# Antibody Fv mutants against an Acetobacteraceae HIT domain-containing protein

Target, a HIT domain-containing protein from Acetobacteraceae: MTDVIAQRVAAARCGSNPSVIGRMKSGWLVIGQTQPLPGYCQLLADPVVPTINDLKGEARAQYLADMAAVGDALLAVTDAVRINYETWCNLAPSLHTHIVPRYASEDPEKATRPAGTVYDYDAARPFSLEQDGPFMEAMRRYLDLA

Starting Fv, numbered sequentially along each chain: VH: QVQLQESGPGLVAPSQSLSITCTVSGFSLTRYVVNWVRQPPGKGLEWLGMILFDGETYYNSALKSRLSISKDNSKSQVFLKMNSLHTDDTARYYCARTDLGGMGYWGQGTTLTVSS VL: DIVLTQSPASLSASVGETVTITCRASGNIYNYLAWYQQKQGKSPQLLVYSASSLADGVPSRFSGSGSGTQYSLKINSLQPEDFGSYYCQHAVDPPWTFGGGTKLEIK

Here is the predicted structure of the unmutated complex.
Amino acid sequence: MTDVIAQRVAAARCGSNPSVIGRMKSGWLVIGQTQPLPGYCQLLADPVVPTINDLKGEARAQYLADMAAVGDALLAVTDAVRINYETWCNLAPSLHTHIVPRYASEDPEKATRPAGTVYDYDAARPFSLEQDGPFMEAMRRYLDLA
Amino acid sequence: QVQLQESGPGLVAPSQSLSITCTVSGFSLTRYVVNWVRQPPGKGLEWLGMILFDGETYYNSALKSRLSISKDNSKSQVFLKMNSLHTDDTARYYCARTDLGGMGYWGQGTTLTVSS
Amino acid sequence: DIVLTQSPASLSASVGETVTITCRASGNIYNYLAWYQQKQGKSPQLLVYSASSLADGVPSRFSGSGSGTQYSLKINSLQPEDFGSYYCQHAVDPPWTFGGGTKLEIK
Repeated sequence: MTDVIAQRVAAARCGSNPSVIGRMKSGWLVIGQTQPLPGYCQLLADPVVPTINDLKGEARAQYLADMAAVGDALLAVTDAVRINYETWCNLAPSLHTHIVPRYASEDPEKATRPAGTVYDYDAARPFSLEQDGPFMEAMRRYLDLA
Repeated sequence: QVQLQESGPGLVAPSQSLSITCTVSGFSLTRYVVNWVRQPPGKGLEWLGMILFDGETYYNSALKSRLSISKDNSKSQVFLKMNSLHTDDTARYYCARTDLGGMGYWGQGTTLTVSS
Repeated sequence: DIVLTQSPASLSASVGETVTITCRASGNIYNYLAWYQQKQGKSPQLLVYSASSLADGVPSRFSGSGSGTQYSLKINSLQPEDFGSYYCQHAVDPPWTFGGGTKLEIK
């Protein structure tokens, strides 16, 4: 067994990860397990590697392009005014990037801070296919992830 | 409508081989994972293996040396083969599609009896 | 391989009662746990996926919970059609495994 990100990638490959929006060239686009901000997504690298710096050449370029493409989709599908891209990998040391929409409607005291420092991700609404399905379908359509 | 249907020989002698076909409709084998599961009479469910969209396969660790799963995407068929049958392999055999984090669609199953 | 231990193995209950079935995993399965119902002579049917999400058409009297290595299925206000067998199953890294099952019988 490996870390939680590697497990999510394995589940995505096996069709058992219901949070999957679609397969991008560099990995799996998934909706966040909770939704502290609407439309919070992650890009999970596949093949699994420890860090962005372990990707080389075309693989690195593709991962970075996929990150930005998800951000473009979020700007089109939601009312987000800015996208935060957060690659940490400290606790789960397999490459993944949090892609976090930011909104004009956020509390002004929180809007300029990293989302993880001002929103409680664990307490936020869990994703659900019933509620989030239309968003996931809109993302798939924008990104042509059929 | 999504459907899966198993067909197999029904009765096989020990030491021979099993071949069961799962015929699917309502979805493409290039987009979904199919599992094989068996259930001996009066006993629980046992996962046998799976075949992924791209043809990669995984197997039950205890049965791995005797199992083979393959598919023909154009015919919408998945095949289970098992060698060196024992009477303990007597069971109902199911195919099932992975969906939504579980096996959401199941065939009705086909019974295999291994007997002299 | 992940081993799933279900308890109890069998359970007698009356219509209208509430029951809970548990599933313990030998390692973290990150909420990739499904529950199935199997009525006698029928194929299994998916009840719960991702530990707590109800499959389409499943009555709200069913609920799943848990995380890490400890998971439960709760059935409120049992109905006659709920009697049968229940299985948990993990769906993370292959090989996948089922729990040993719980037979729910009318008292």

All structures and binding outcomes below were estimated by computation, and none was measured.

## Contacts around the target's Arg13 and Gln7

The mutant VH Leu52Met + VH Asp99Ala + VL Tyr49Leu was predicted to bind far less strongly than the running best, at this stage the starting design. VH Leu52 had rested against the target's Arg13, VL Tyr49 had covered Pro18 and Leu129, and VH Asp99 had only grazed Gly15. (Residues without a VH or VL label belong to the target.) Losing the broad tyrosine ring may have mattered, but the mutant could not be placed reliably on the target.

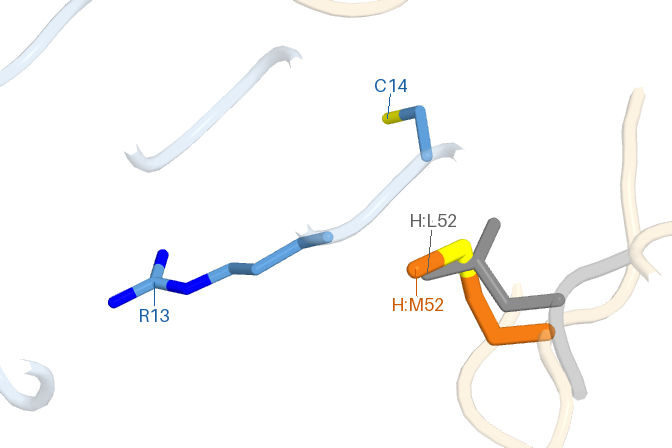
VH Leu52Met near Arg13 and Cys14, with the old side chain in gray, the new one in orange and target residues in blue. Each close-up shows one of several predicted models, with close polar atoms joined by dashes; the discussion ignores those that don't recur across predictions.

Between the running best and VH Met50Phe + VH Leu52Phe + VL Val92Leu, the better predicted binder was the running best, by a wide margin. VH Met50 had lain against Cys14, VH Leu52 against Arg13, and VL Val92 just within reach of Gln7. No dependable complex emerged, possibly because rigid rings crowded a site previously filled by aliphatic chains.

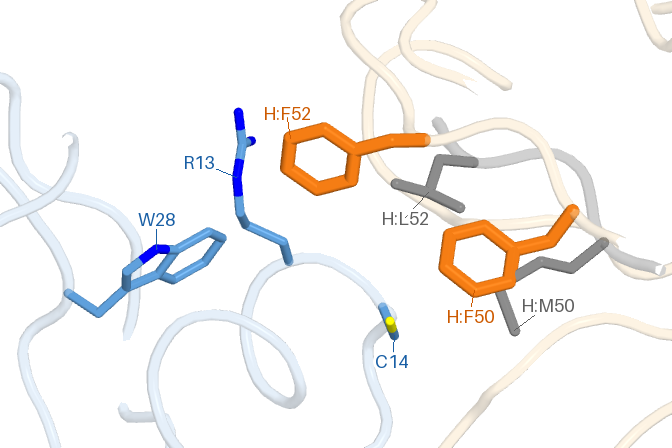
VH Leu52Phe + VH Met50Phe with Arg13, Cys14 and Trp28.

With VH Gly101Asn + VL Tyr30Lys, recognition of the target was expected to deteriorate sharply. The mutant added a side chain where VH Gly101 skimmed Gly15 and Ser16, and replaced the VL Tyr30 ring on Gln7 with a flexible, charged chain. Either change could have accounted for its uncertain placement.

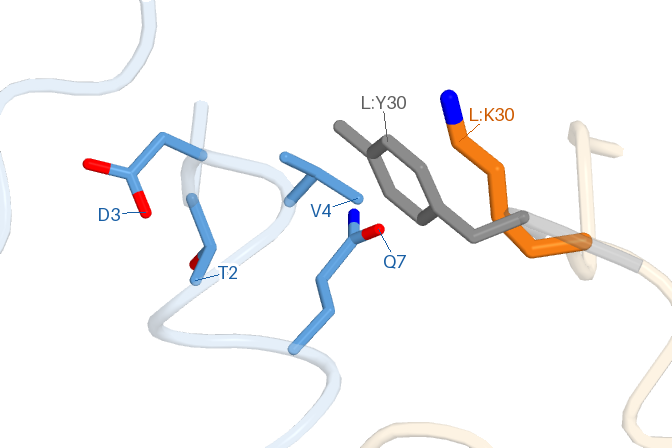
VL Tyr30Lys with Thr2, Asp3, Val4 and Gln7.

On introducing VH Leu52Met + VH Leu100Pro + VL Val92Tyr, the modelled association seemed to deteriorate greatly. VH Leu100 had made a hydrophobic contact with Leu129, and proline may have distorted CDR-H3. The positions beside Arg13 and Gln7 changed too, however, and no trustworthy structure was available to separate the effects.

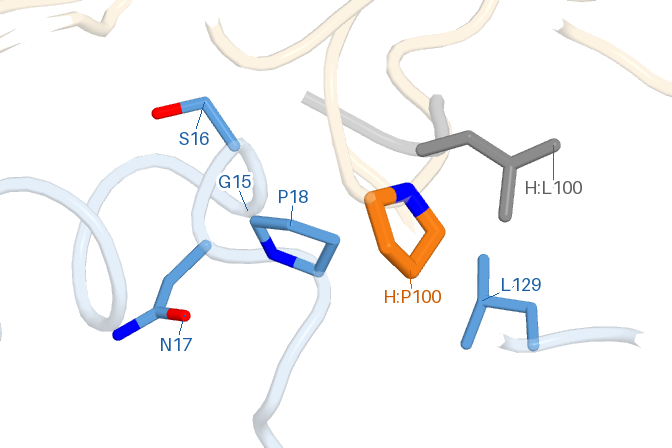
VH Leu100Pro with Gly15, Ser16, Asn17, Pro18 and Leu129.

## The target's Arg13 to Pro18 segment

The predicted consequence of VH Gly101Met + VL Trp96Leu was greatly weakened binding. VL Trp96 had spanned Cys14 and Ser16, a surface that leucine would probably cover less fully, while methionine added bulk beside Gly15 and Ser16. The mutant's binding mode remained unresolved.

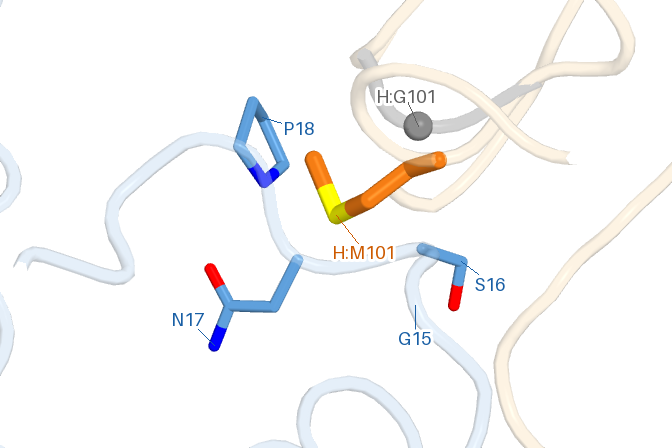
VH Gly101Met, laid onto the earlier design's pose, with Gly15, Ser16, Asn17 and Pro18.

The single mutant VH Leu52Asp was computed to bind far less strongly than the running best. Aspartate might have paired with the charge of Arg13, but no credible complex was found. Arginine also has a nonpolar stem, and leucine may have suited that surface in shape as well as chemistry. This would fit the poor results with methionine and phenylalanine, although those had accompanied other mutations.

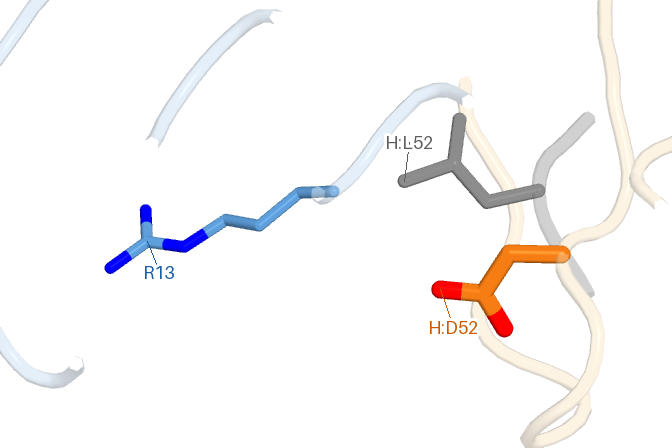
VH Leu52Asp beside Arg13.

Of the running best and VH Val33Ser, neither was clearly the better predicted binder. Valine had nestled against Cys14, whereas the smaller, polar serine only brushed Arg13 and Cys14. In apparent compensation, VH Leu52 reached Cys14 and the VH Leu100 backbone formed a hydrogen bond with that of Gly15. The mutation was not retained.

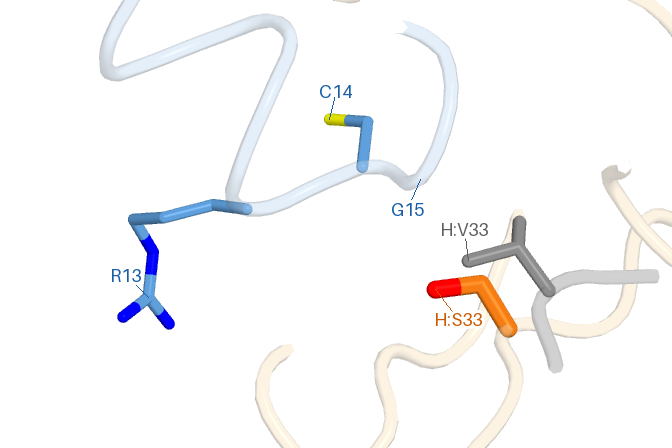
VH Val33Ser with Arg13, Cys14 and Gly15.

With VH Leu100Phe + VL Tyr49Val, recognition was expected to deteriorate. Both original residues had contacted Leu129, and VL Tyr49 had also covered Pro18. A ring gained on one chain apparently did not replace a ring lost on the other, although the modelled complex was too uncertain to show why.

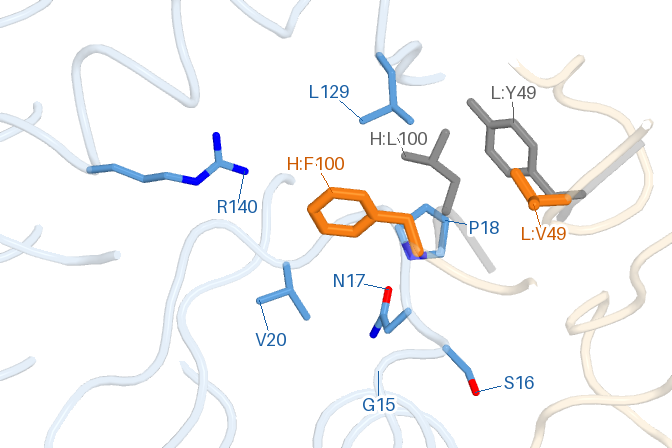
VH Leu100Phe + VL Tyr49Val with the Gly15 to Pro18 loop, Val20, Leu129 and Arg140.

After VH Phe53Tyr + VH Thr98Val, the modelled association seemed to improve. VH Phe53 had scarcely reached Arg13, whereas tyrosine formed a hydrogen bond to its backbone and leaned on Trp28. VH Val98, with a methyl in place of the threonine hydroxyl, kept the contact with Gly15 and extended it to Ser16. Either change could have contributed, and both were carried forward in the new running best.

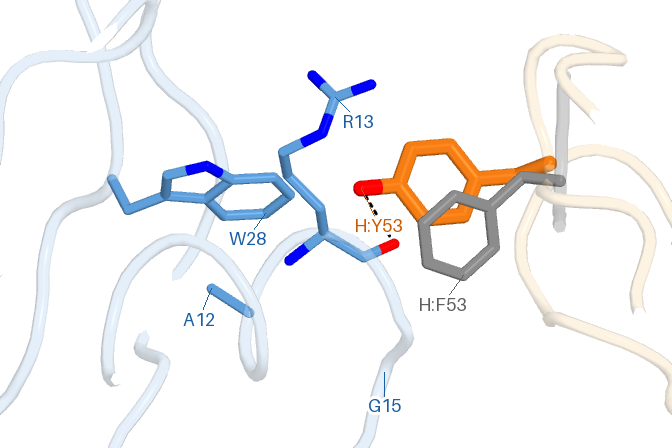
VH Phe53Tyr with Ala12, Arg13, Gly15 and Trp28.

## The target's N-terminal helix and Leu129

The predicted consequence of VH Leu100Val + VL Tyr32Phe + VL Asp93Asn was strengthened binding. VH Val100 stayed on Leu129 but gave up the contact with Pro18 that leucine made in the running best. VL Phe32 still lay across Arg8, Ala11 and Asn17, without tyrosine's hydrogen bond to Asn17, and neutral VL Asn93 preserved the hydrogen bond to Gln7. A salt bridge between VH Glu56 and Arg13 also disappeared. The contacts therefore did not explain the gain. This mutant became the running best.

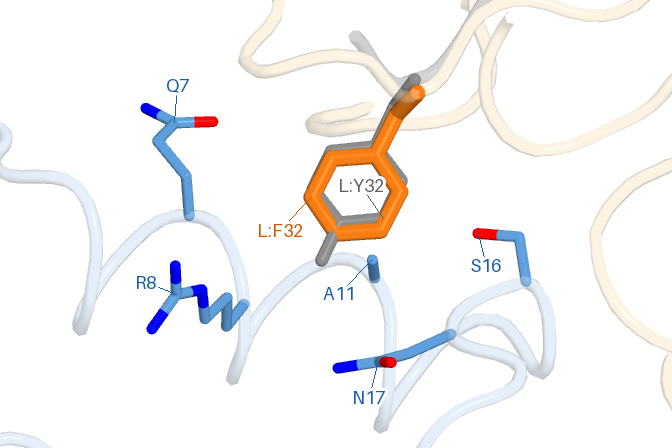
VL Tyr32Phe with Gln7, Arg8, Ala11, Ser16 and Asn17.

VH Val33Ile + VH Val100Trp + VL Ser50Ile was predicted to bind far less strongly than the running best. Each mutation enlarged a side chain: VH Val33 against Cys14, VH Val100 against Leu129, and VL Ser50 at the edge of Pro18. Overcrowding was a plausible cause, but the mutant adopted no well-defined position on the target.

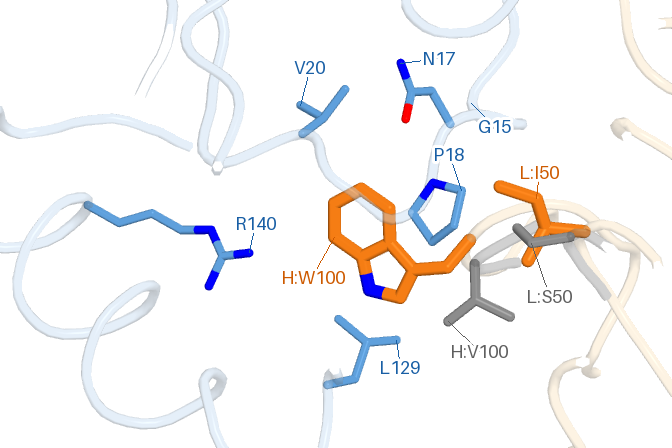
VH Val100Trp + VL Ser50Ile with Gly15, Asn17, Pro18, Val20, Leu129 and Arg140.

## The CDR3 loops and their neighbours

Of the running best and VL Ala91Val, the better predicted binder was the mutant. The backbone hydrogen bond from this position to Ser16 persisted, and the valine side chain now also pressed against Ser16. As this was the only mutation, the gain could be assigned to it, probably through the filling of a small gap beside an existing polar contact. It was added to the running best.

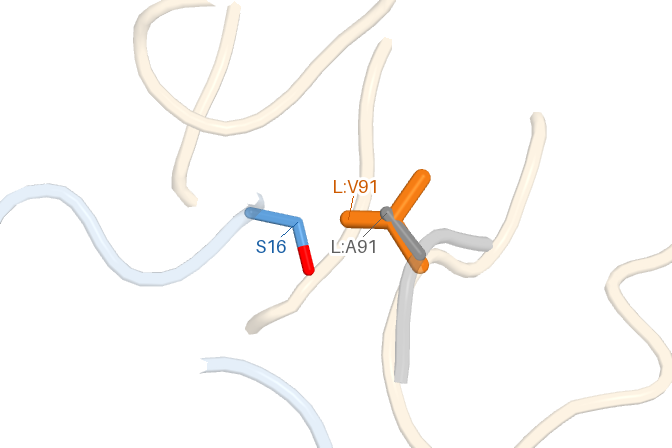
VL Ala91Val beside Ser16.

With VH Val33Ser + VH Gly101Ser + VL Val92Pro, recognition was expected to deteriorate severely. In the running best, VH Val33 contacted Cys14, VH Gly101 skirted Ser16 and Pro18, and VL Val92 had settled against Gln7. The mutant gave no reliable complex. Because VH Val33Ser alone had been tolerated in the starting design, the loss of glycine's flexibility or the constraint imposed by proline seemed the likelier cause.

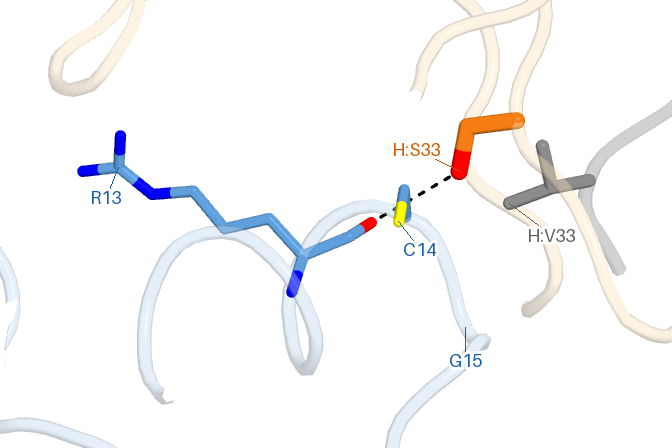
VH Val33Ser with Arg13, Cys14 and Gly15.

On introducing VH Gly101Asp + VL Asn93Trp + VL Pro94Gly, the modelled association seemed to deteriorate greatly. VL Asn93 by then lay only loosely against Gln7 and Ala10, while VL Pro94 sat on Cys14. Glycine removed that ring and may have loosened CDR-L3, but tryptophan's bulk or aspartate's charge could equally have interfered. The mutant's orientation on the target was indeterminate.

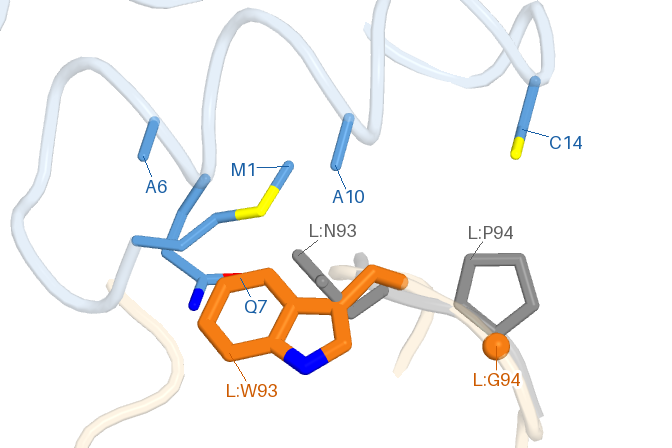
VL Asn93Trp + VL Pro94Gly, laid onto the earlier design's pose, with Met1, Ala6, Gln7, Ala10 and Cys14.

The predicted consequence of VH Asp99Gly + VL Phe32Tyr + VL Asn93Asp was weakened binding. VL Tyr32 regained its hydrogen bond to Asn17, and VL Asp93 remained marginal at Gln7 and Ala10. VH Gly99 grazed Gly15, where aspartate had made no stable contact. VH Tyr53 also picked up Trp28, and VH Val100 reached Pro18. These added contacts did not account for the decline. The result was consistent with a preference for the VL residues adopted earlier, but glycine could also have unsettled CDR-H3.

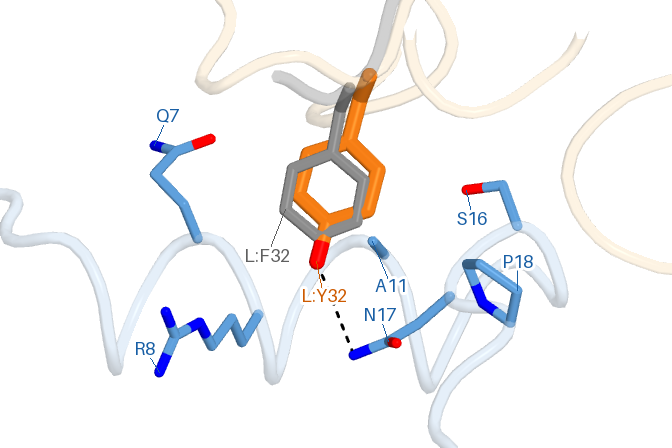
VL Phe32Tyr with Gln7, Arg8, Ala11, Ser16, Asn17 and Pro18.

## The resulting interface

The best design overall carried VH Phe53Tyr + VH Thr98Val + VH Leu100Val + VL Tyr32Phe + VL Ala91Val + VL Asp93Asn. It was predicted to bind far better than the starting design, and its interface was modelled with confidence.

Final Fv: VH: QVQLQESGPGLVAPSQSLSITCTVSGFSLTRYVVNWVRQPPGKGLEWLGMILYDGETYYNSALKSRLSISKDNSKSQVFLKMNSLHTDDTARYYCARVDVGGMGYWGQGTTLTVSS VL: DIVLTQSPASLSASVGETVTITCRASGNIYNFLAWYQQKQGKSPQLLVYSASSLADGVPSRFSGSGSGTQYSLKINSLQPEDFGSYYCQHVVNPPWTFGGGTKLEIK

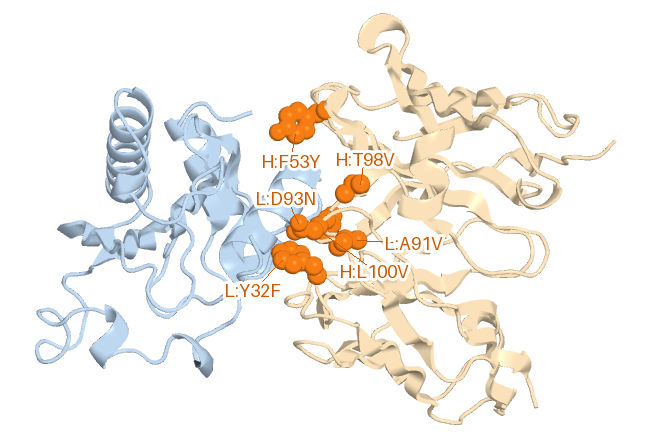
The whole final complex, with the target in pale blue, the binder in pale orange and side chains that differ from the start as orange spheres.

The predictions favored close, largely nonpolar packing around the target's Cys14 to Pro18 segment. VH Val33, VH Met50, VL Pro94 and VL Trp96 surrounded Cys14, although serine was tolerated at VH 33. Compact valines at VH 98 and VL 91 fitted against Ser16, the latter keeping its backbone hydrogen bond. Aromatic rings covered the flanks: VL Tyr30 lay on Val4 and Gln7 and hydrogen-bonded to the Thr2 backbone, VL Phe32 spanned Arg8, Ala11 and Asn17, and VL Tyr49 covered Pro18 and Leu129. VH Val100 on Leu129, VL Val92 on Gln7 and VH Arg31 on Ala146 completed the interface. VH Tyr53 and VL Asn93 arrived in improved mutants but were not among the final firm contacts.

The predictions argued most directly against aspartate at VH 52. They also disfavored mutants that replaced VH Gly101, put a large ring or proline at VH 100, or removed the rings of VL Tyr30, VL Tyr49, VL Pro94 or VL Trp96, although those changes were only tested in combination. Overall, they favored keeping the aromatic contacts and making small, conservative changes in shape around them, and an extra hydrogen bond was no guarantee of better predicted binding.